The site on this zf-TFIIB domain-containing protein from Enterobacteriaceae posed a mixed chemical problem. It centered on a β-strand where lysines and arginines lay among hydrophobic residues, with more positive charge on the neighboring helices and loops. A binder had to satisfy backbone hydrogen bonds and cover nonpolar surface while accommodating those long, charged side chains. All structures and binding outcomes here are predictions, with no experimental measurement behind them.

Target sequence: MNEETKAHLHSQLVKLGDMIGDGLHLEPGGKWISSEYRKIARALGYSAPRKSHKRNPEGIKEIDRLMAQRVAEEECPSCKALLLEQTRSGSMTAACTRCGGRYKLLRRARVAAK

Starting binder: GPEEDVEYNLYSVVGTSVTLSRGRTVTVPANSILAQASGGEPPFVLVPIDPEDYDEDLDEEEFEELLEEAIEEAEELMEEYINQ

Here is the predicted structure of the unmutated complex.
């Protein structure tokens, strides 16, 4: 990356950081601010680069255990069938065997009632 | 209180779009965060993800870290939807 491009990206990062400091990323439609900040920080090398590394066998077993539990309990978000299956060992991705939808199963969350 | 709380799941739609039927057909694009509560016609929200932030080769932990901001947006939108 040349120096002119680097200087431009740094200028954008400062701008986005100021907007974040003002809380603009928290307003409706403001999430692009945080997303763009993170993208630029990664391009400038301020966030950890992606590394190639082997998964820990114990971590794979724990993921497989948790996924087995989740796919037994959760309906496909699209077709509501209880037919999700983990796509491979160590993956958080499940596929519905009825409709073919594929979903990475992220976290469960809770909203306090008003 | 905990008895009135709404539980929901967060998903990333992978590879291809999917279709939800919620009184009408809703297409959920690939690489979107979907937050969806349980029930017959559950509340849901979608947050599209910039394709440049998505890398299928990342391990699951790295993937979630890169998408954390989109996940946080989905949680905020779900809270607004539930409490309106």
């Amino acid at each position: 990356m040349n120096e002119e491009t680097k200087a431009h990206l740094h200028s954008q990062l400062v701008k986005l950081g100021d907007m974040i400091g003002d809380g603009l990323h928290l307003e409706p439609g403001g999430k692009w601010i945080s997303s763009e900040y993170r993208k630029i920080a990664r391009a400038l090398g301020y966030s950890a680069p992606r590394k190639s590394h082997k998964r820990n066998p114990e971590g794979i077993k724990e993921i497989d255990r948790l996924m087995a539990q989740r796919v037994a309990e959760e309906e496909c978000p699209s077709c509501k069938a209880l037919l999700l299956e983990q796509t491979r060992s160590g993956s958080m991705t499940a596929a519905c065997t009825r409709c073919g939808g594929r979903y990475k199963l992220l976290r469960r969350a809770r909203v306090a009632a008003k | 209180g905990p008895e009135e709380d709404v539980e929901y799941n967060l998903y990333s739609v992978v590879g291809t779009s999917v279709t939800l039927s919620r009184g009408r057909t809703v297409t959920v694009p690939a690489n979107s965060i979907l937050a969806q509560a349980s029930g017959g016609e559950p509340p849901f929200v979608l947050v599209p993800i910039d394709p440049e932030d998505y890398d299928e080769d990342l391990d699951e932990e790295e993937f979630e870290e890169l998408l954390e901001e989109a996940i946080e947006e989905a949680e905020e939108l779900m809270e607004e939807y539930i409490n309106q």

The starting design, an 84-residue minibinder, paired its first strand with the target strand running from R102 to V111. Each mutant was made from the best design so far and compared with it. Mutations always refer to the binder.

## Mutant 1: V14E+E60T

V14E+E60T was likely a major setback, and no reliable complex could be modelled. Binder V14 had formed a backbone hydrogen bond with target R102 and rested against R102, Y103 and K104, while binder E60 only grazed target R55. Glutamate may have suited that nonpolar contact poorly despite the positive charges nearby, but the two mutations were not separated.

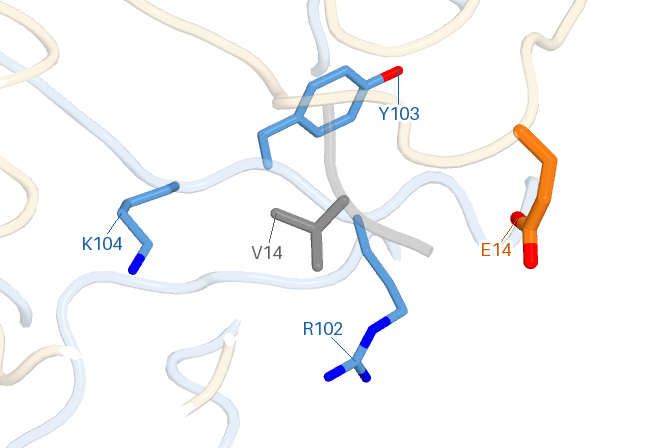
V14E is overlaid on the earlier pose beside target R102, Y103 and K104, with the old side chain gray, the new one orange and target residues blue. Here and below, any dashes link polar atoms that lie close in one sampled model; the text counts only contacts that most of the models share.

## Mutant 2: N9Y+E60W

With N9Y+E60W, the binder was expected to bind far less tightly. Binder N9 had lain at the fringe of target R70, E74, R107 and R108, and binder E60 at the fringe of target R55. Both polar residues became large aromatics, and no dependable pose emerged. Their faint original contacts did not explain so large a loss.

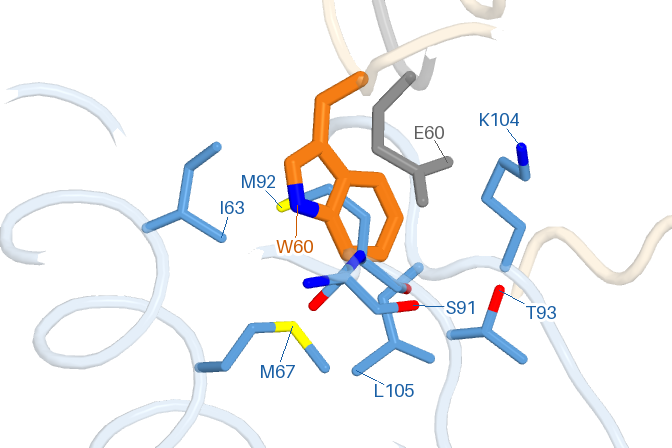
E60W is overlaid on the earlier pose near target I63, M67, M92 and K104.

## Mutant 3: N9E

With N9E present, the binder's predicted hold on the target loosened sharply. A carboxylate might seem a natural partner for target R70, R107 and R108, but target E74 also bordered this position. Repulsion was one possibility, although the mutant gave no trustworthy pose in which to check it.

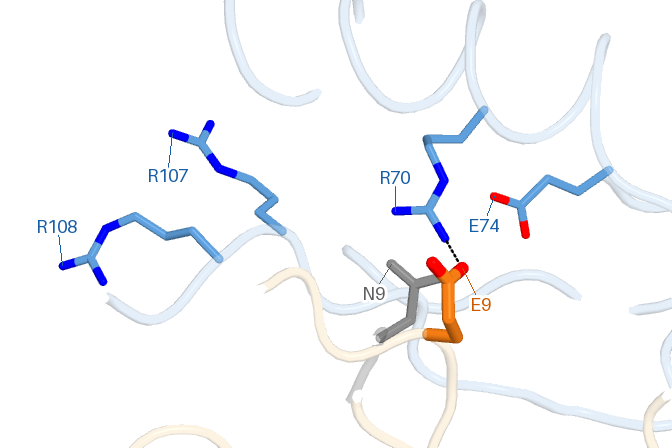
N9E is shown with target R70, E74, R107 and R108.

## Mutant 4: N9L+V13P

For N9L+V13P, the computed result was a heavy loss relative to the best design so far, and the binder's placement was uncertain. Binder V13 had leaned on target Y103 from within the pairing strand. Proline lacks an amide hydrogen and fits β-strands poorly, so it could have distorted that segment. The leucine at binder position 9 could also have contributed.

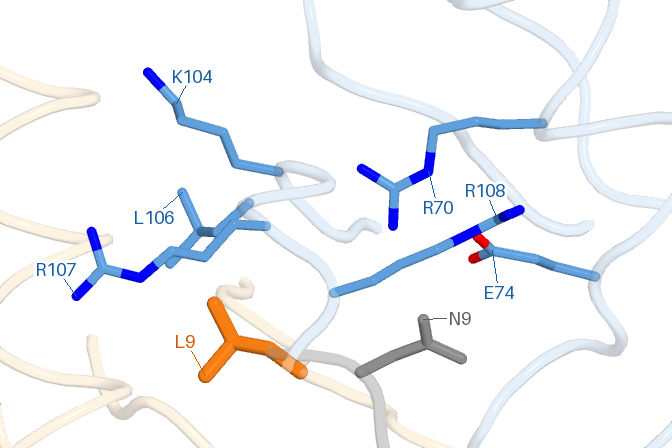
N9L is overlaid on the earlier pose among target R70, E74, R107 and R108.

## Mutant 5: L10D

L10D was likely a severe setback, leaving no credible model of the complex. Binder L10 had made backbone hydrogen bonds with target L106 and R107 and nestled against both residues. Aspartate is short, charged and a poor strand former. It probably removed nonpolar cover from target L106 and weakened the middle of the strand pairing.

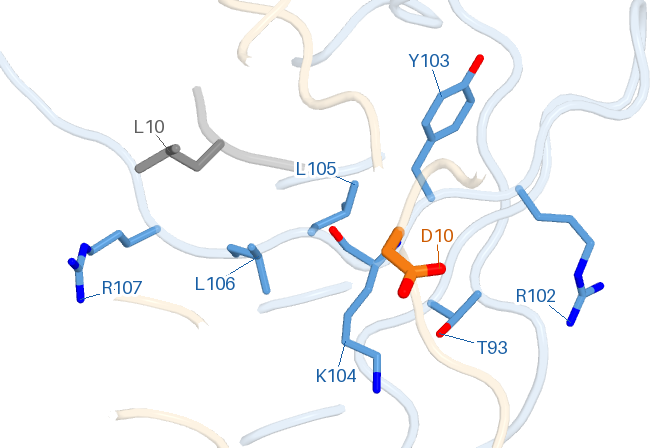
L10D is overlaid on the earlier pose along target K104, L105, L106 and R107.

## Mutant 6: Y11H+L66Q

With Y11H+L66Q, the binder was expected to bind much more weakly, and it could not be placed with confidence. Binder Y11 had covered a hydrophobic patch formed by target P77, Y103 and L105, which the smaller, more polar histidine might fill less well. Binder L66 had no persistent target contact, but glutamine there could have affected the binder's own helix packing.

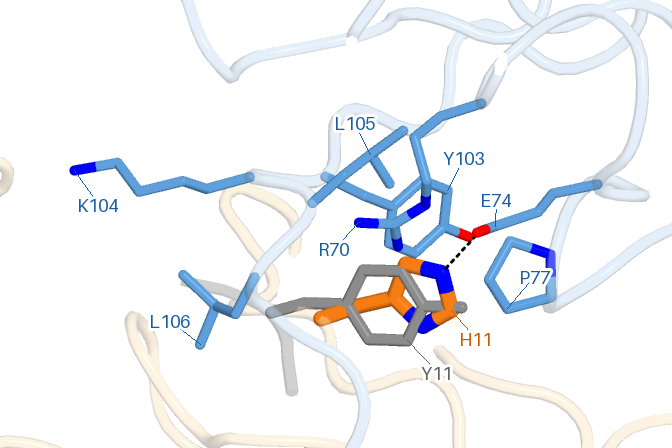
Y11H is shown with target P77, Y103 and L105.

## Mutant 7: N9Q

Once N9Q was present, the predicted hold loosened greatly. Glutamine, just one methylene longer, skimmed the same target residues as asparagine. Elsewhere, binder E7 lost its salt bridge to target R110, and binder D5 and Q36 left target V111 and P77, respectively. Binder E56 and D57 gained salt bridges to target R102 and R88, and binder F63 reached target L106. These scattered exchanges gave no clear reason for the size of the loss.

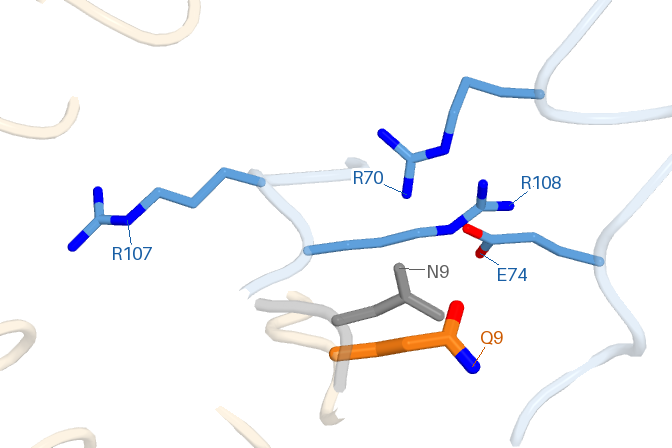
N9Q is shown beside target R70, E74, R107 and R108.

## Mutant 8: D59Y

The D59Y mutant showed a predicted loss in binding relative to the best design so far. Binder D59, in a loop, had no lasting target contact, whereas tyrosine settled against target R55 and I63. Binder E56 also engaged target R102 and K104, while binder D57 lost a backbone hydrogen bond to target R50. Removing an acid near a basic target may have been costly. The added contacts were not enough, and the starting design remained the best so far.

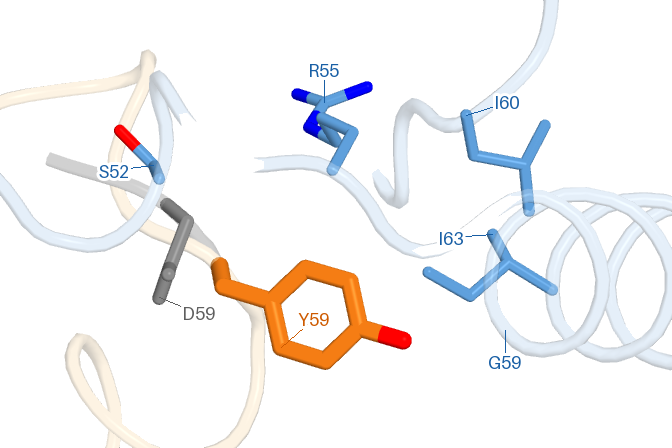
D59Y is shown near target S52, R55 and I63, with the old binder overlaid on the new pose.

## Mutant 9: S12L

S12L was likely an improvement. Binder S12 had met target K104 through a backbone hydrogen bond alone. Leucine kept that bond and added side-chain packing against the lysine, whose methylene stem offers nonpolar surface despite its charged tip. This plausibly outweighed the contacts lost between binder V14 and target K104, binder Q36 and target P77, and binder D57 and target R50. S12L was carried forward.

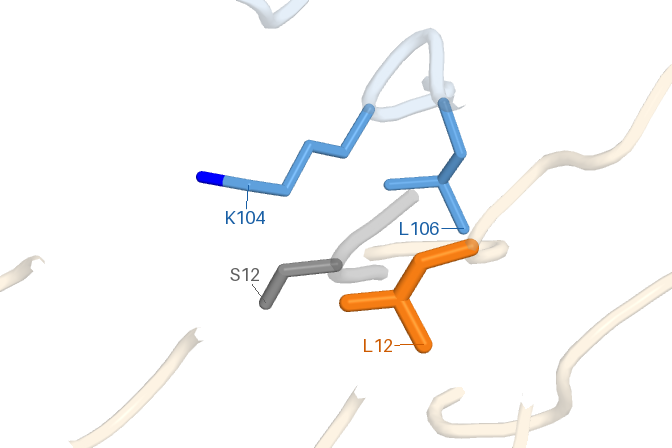
S12L is shown with target K104 and L106.

## Mutant 10: Y8W+L12N

With Y8W+L12N, the binder was expected to bind far less tightly than the S12L design. Both positions kept their backbone hydrogen bonds but lost their packing. Tryptophan did not reproduce binder Y8's fit against target A109, R110 and V111, and asparagine no longer covered target K104. Binder L10 also lost its backbone bond to target R107. Side-chain fit appeared to matter along this strand, though neither mutation could be blamed alone.

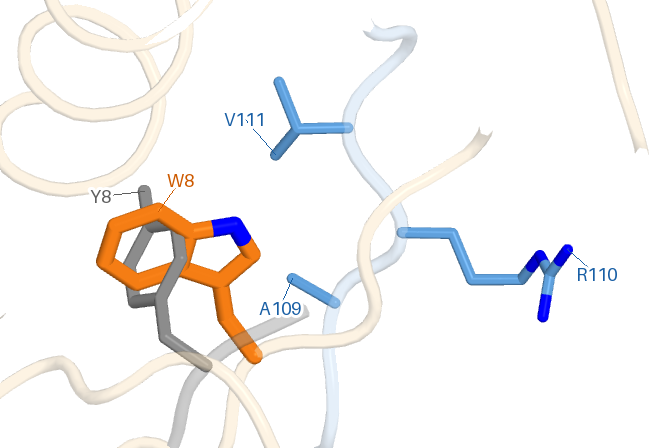
Y8W is shown against target A109, R110 and V111.

## Mutant 11: V6N+L12E

With V6N+L12E in place, the modelled hold slackened considerably. Binder N6 and E12 retained backbone bonds to target V111 and K104, respectively, but glutamate neither packed on the lysine nor formed a salt bridge with it. The pose shifted, and binder D5 and Y8 lost contact with target R110. The result was consistent with a nonpolar preference at binder position 12, although replacing a strand-favoring valine with asparagine could also have hurt.

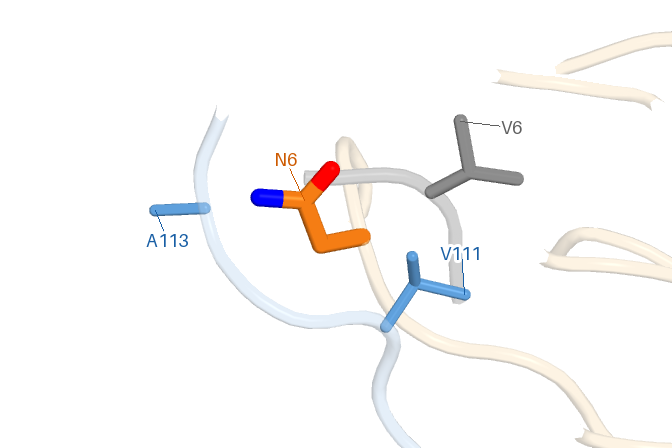
V6N is shown near target V111 and A113, with the old binder overlaid on the new pose.

## Mutant 12: R22K+E69K

Predicted binding of R22K+E69K was on a par with the best design so far. Binder R22 had hydrogen-bonded to the backbone of target P77 while sitting close to the like-charged target K80, and binder E69 had touched target K31. Neither new lysine kept a regular contact. Binder Q36 now engaged target P77 and K80, and binder V14 returned to target K104, perhaps compensating. The pair was not kept.

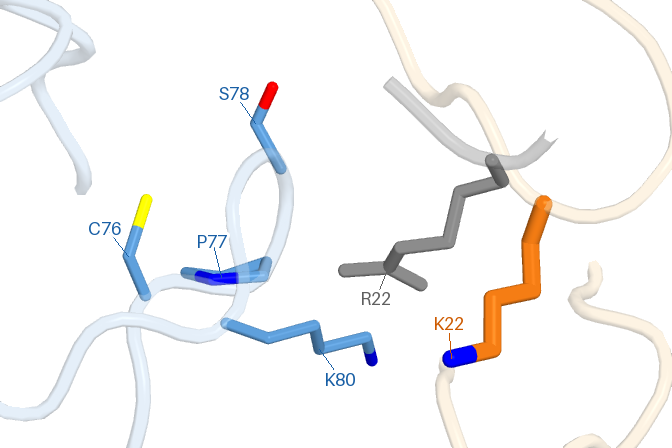
R22K is shown beside target P77, S78 and K80.

## Mutant 13: R22H

R22H was likely a wash. The shorter, mostly neutral histidine gave up both the hydrogen bond to target P77 and the unfavorable approach to target K80, while binder L34 and Q36 packed against that proline. Together with the lysine mutant, this suggested that arginine offered little net benefit at binder position 22. The mutation was set aside.

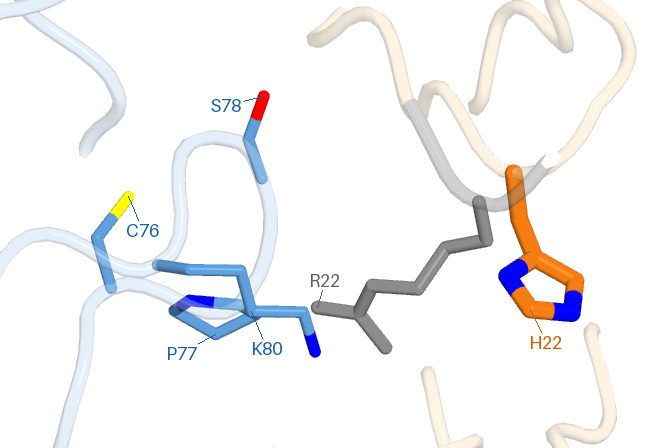
R22H is shown near target P77, S78 and K80.

## Mutant 14: L10M+E65D

With L10M+E65D, the binder was expected to bind about as tightly as before. Methionine preserved the backbone bonds to target L106 and R107 and packed against both, whereas leucine in the S12L design packed only on L106. Binder D65 gained a salt bridge to target R38. Unlike aspartate, methionine kept position 10 hydrophobic, which probably explained the tolerance. Neither mutation was retained.

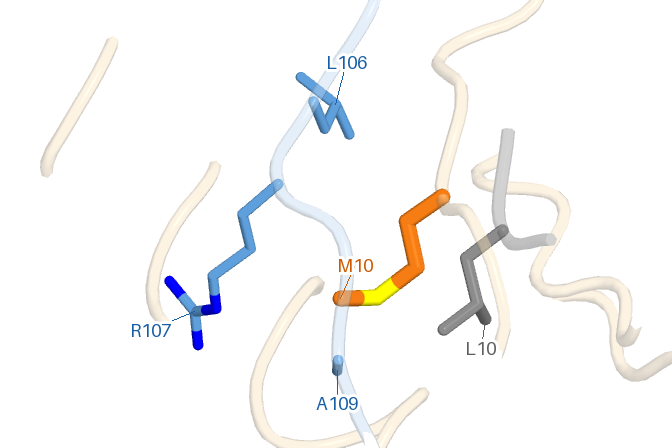
L10M is shown with target L106, R107 and A109.

## Mutant 15: N9W+E68D

With N9W+E68D present, the predicted grip on the target held roughly steady. Tryptophan lay against target E74 and R108, which asparagine had only brushed. Shortening binder E68 cost its salt bridge to target R107, while binder D59 gained one to target R42. These effects may have cancelled. The earlier losses at position 9 were therefore hard to blame on bulk alone, though those mutants had lacked S12L. This pair was also dropped.

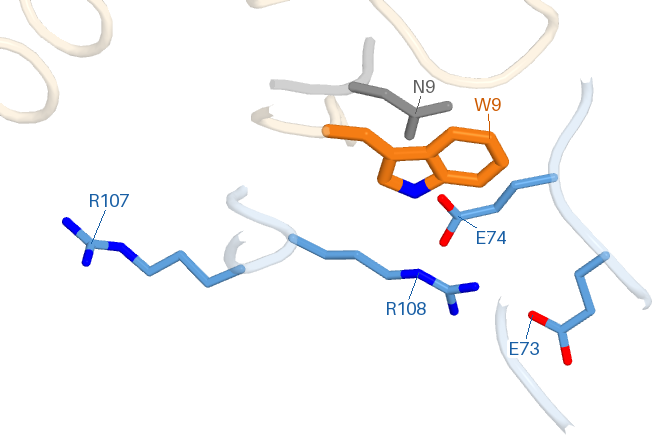
N9W is shown among target E73, E74, R107 and R108.

## Mutant 16: E56D

For E56D, computed binding was level with the best design so far. Neither acid at this binder loop position made a sustained target contact. Shortening the side chain while keeping its charge apparently changed little, and the S12L design stayed in place.

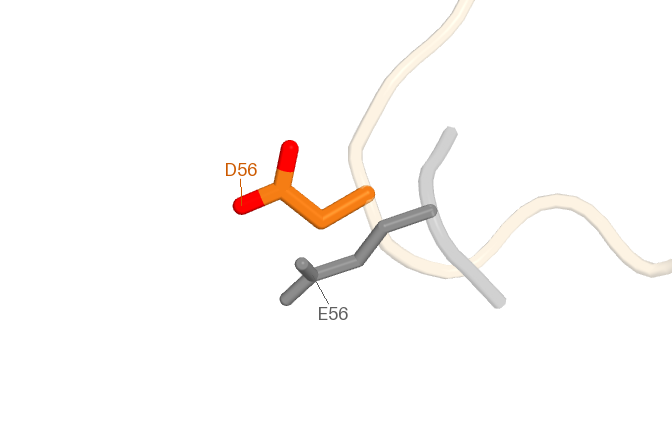
E56D is shown with the old binder overlaid on the new pose and no target residue close enough to draw.

## Mutant 17: F63L+L66E

F63L+L66E was likely an improvement. In the binder's helix, F63 had rested on target K104, and leucine reached both K104 and L106. Binder L66 had only grazed target K31, whereas glutamate formed a salt bridge with target R38. Binder D5 lost its bridge to target R110. Better nonpolar fit and charge pairing were both plausible causes, and neither was tested alone. Both mutations were carried forward with S12L.

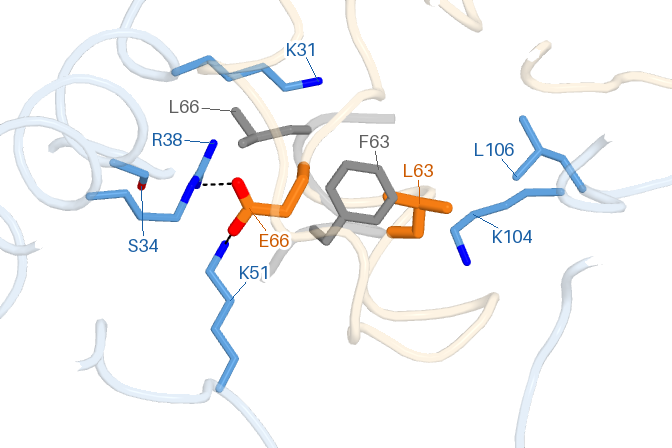
F63L+L66E is shown with target K31, R38, K104 and L106, with the old binder overlaid on the new pose.

## Mutant 18: I49L+D53E

With I49L+D53E, the binder was expected to bind much like the new best design. Binder position 49 stayed clear of the target, and position 53 lost a marginal contact with target K39. The salt bridge from binder E66 to target R38 also disappeared without an evident penalty, cautioning against crediting it with the preceding gain. These conservative loop mutations were not kept.

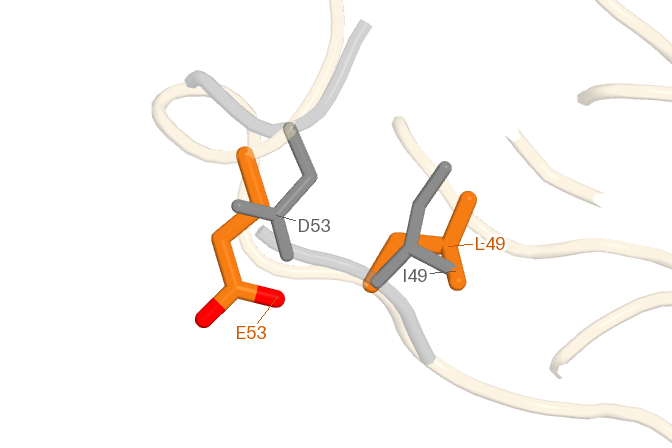
I49L+D53E is shown with the old binder overlaid on the new pose and no target residue within drawing range.

## Mutant 19: E4D+E62R

With E4D+E62R present, the binder's modelled hold was essentially unchanged. Either acid at binder position 4 just reached target A113, and binder D5 regained its salt bridge to target R110. The charge reversal at binder position 62 was probably tolerated because neither side chain consistently touched the target. The pair was not adopted.

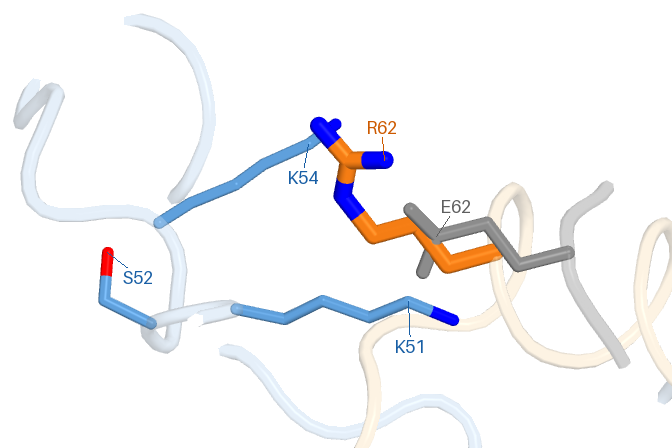
E62R is shown near target K51, S52 and K54.

## The resulting design

The best design overall carried S12L+F63L+L66E. It was predicted to bind better than the start, with a confidently modelled interface.

Final binder: GPEEDVEYNLYLVVGTSVTLSRGRTVTVPANSILAQASGGEPPFVLVPIDPEDYDEDLDEEELEEELEEAIEEAEELMEEYINQ

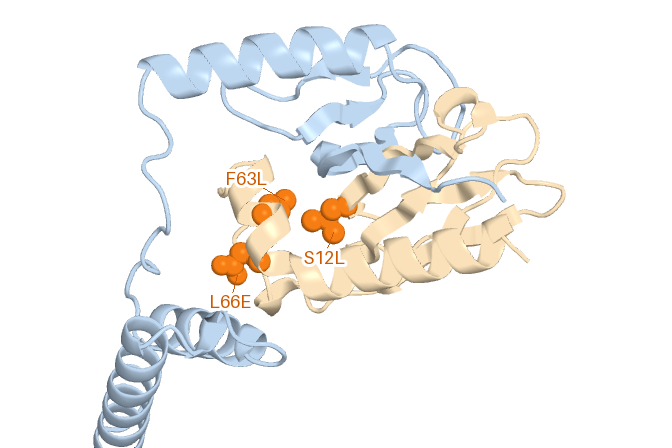
The final complex is shown with the target pale blue, the binder pale orange and the side chains that differ from the start as orange spheres.

## What the target wanted

The predictions favored a strand paired with target R102 to V111 through the backbones of binder positions 6, 8, 10, 12 and 14, supported by well-fitting hydrophobic side chains. Leucine at position 12, against the stem of target K104, gave the only gain traceable to one mutation. Position 10 accepted leucine or methionine over target L106. The favored designs also kept binder Y8 against target A109 to V111, binder Y11 on the patch of target P77, Y103 and L105, and binder V13 and V14 against target Y103, although these were only ever changed alongside other positions.

On the binder's helix, the models favored leucine at 63, covering target K104 and L106, together with glutamate at 66, near target R38. Binder E68 and E75 paired with target R107, but individual salt bridges often came and went without a change in predicted binding. Binder position 22 and the peripheral positions 4, 49, 53, 56 and 62 tolerated the substitutions tried.

The predictions argued against trading the strand's hydrophobic residues for polar or acidic ones, even opposite lysine or arginine, and counseled caution with proline in that strand or tyrosine at binder position 59. Binder position 9 was sensitive for reasons its contacts did not reveal, leaving asparagine the safest choice.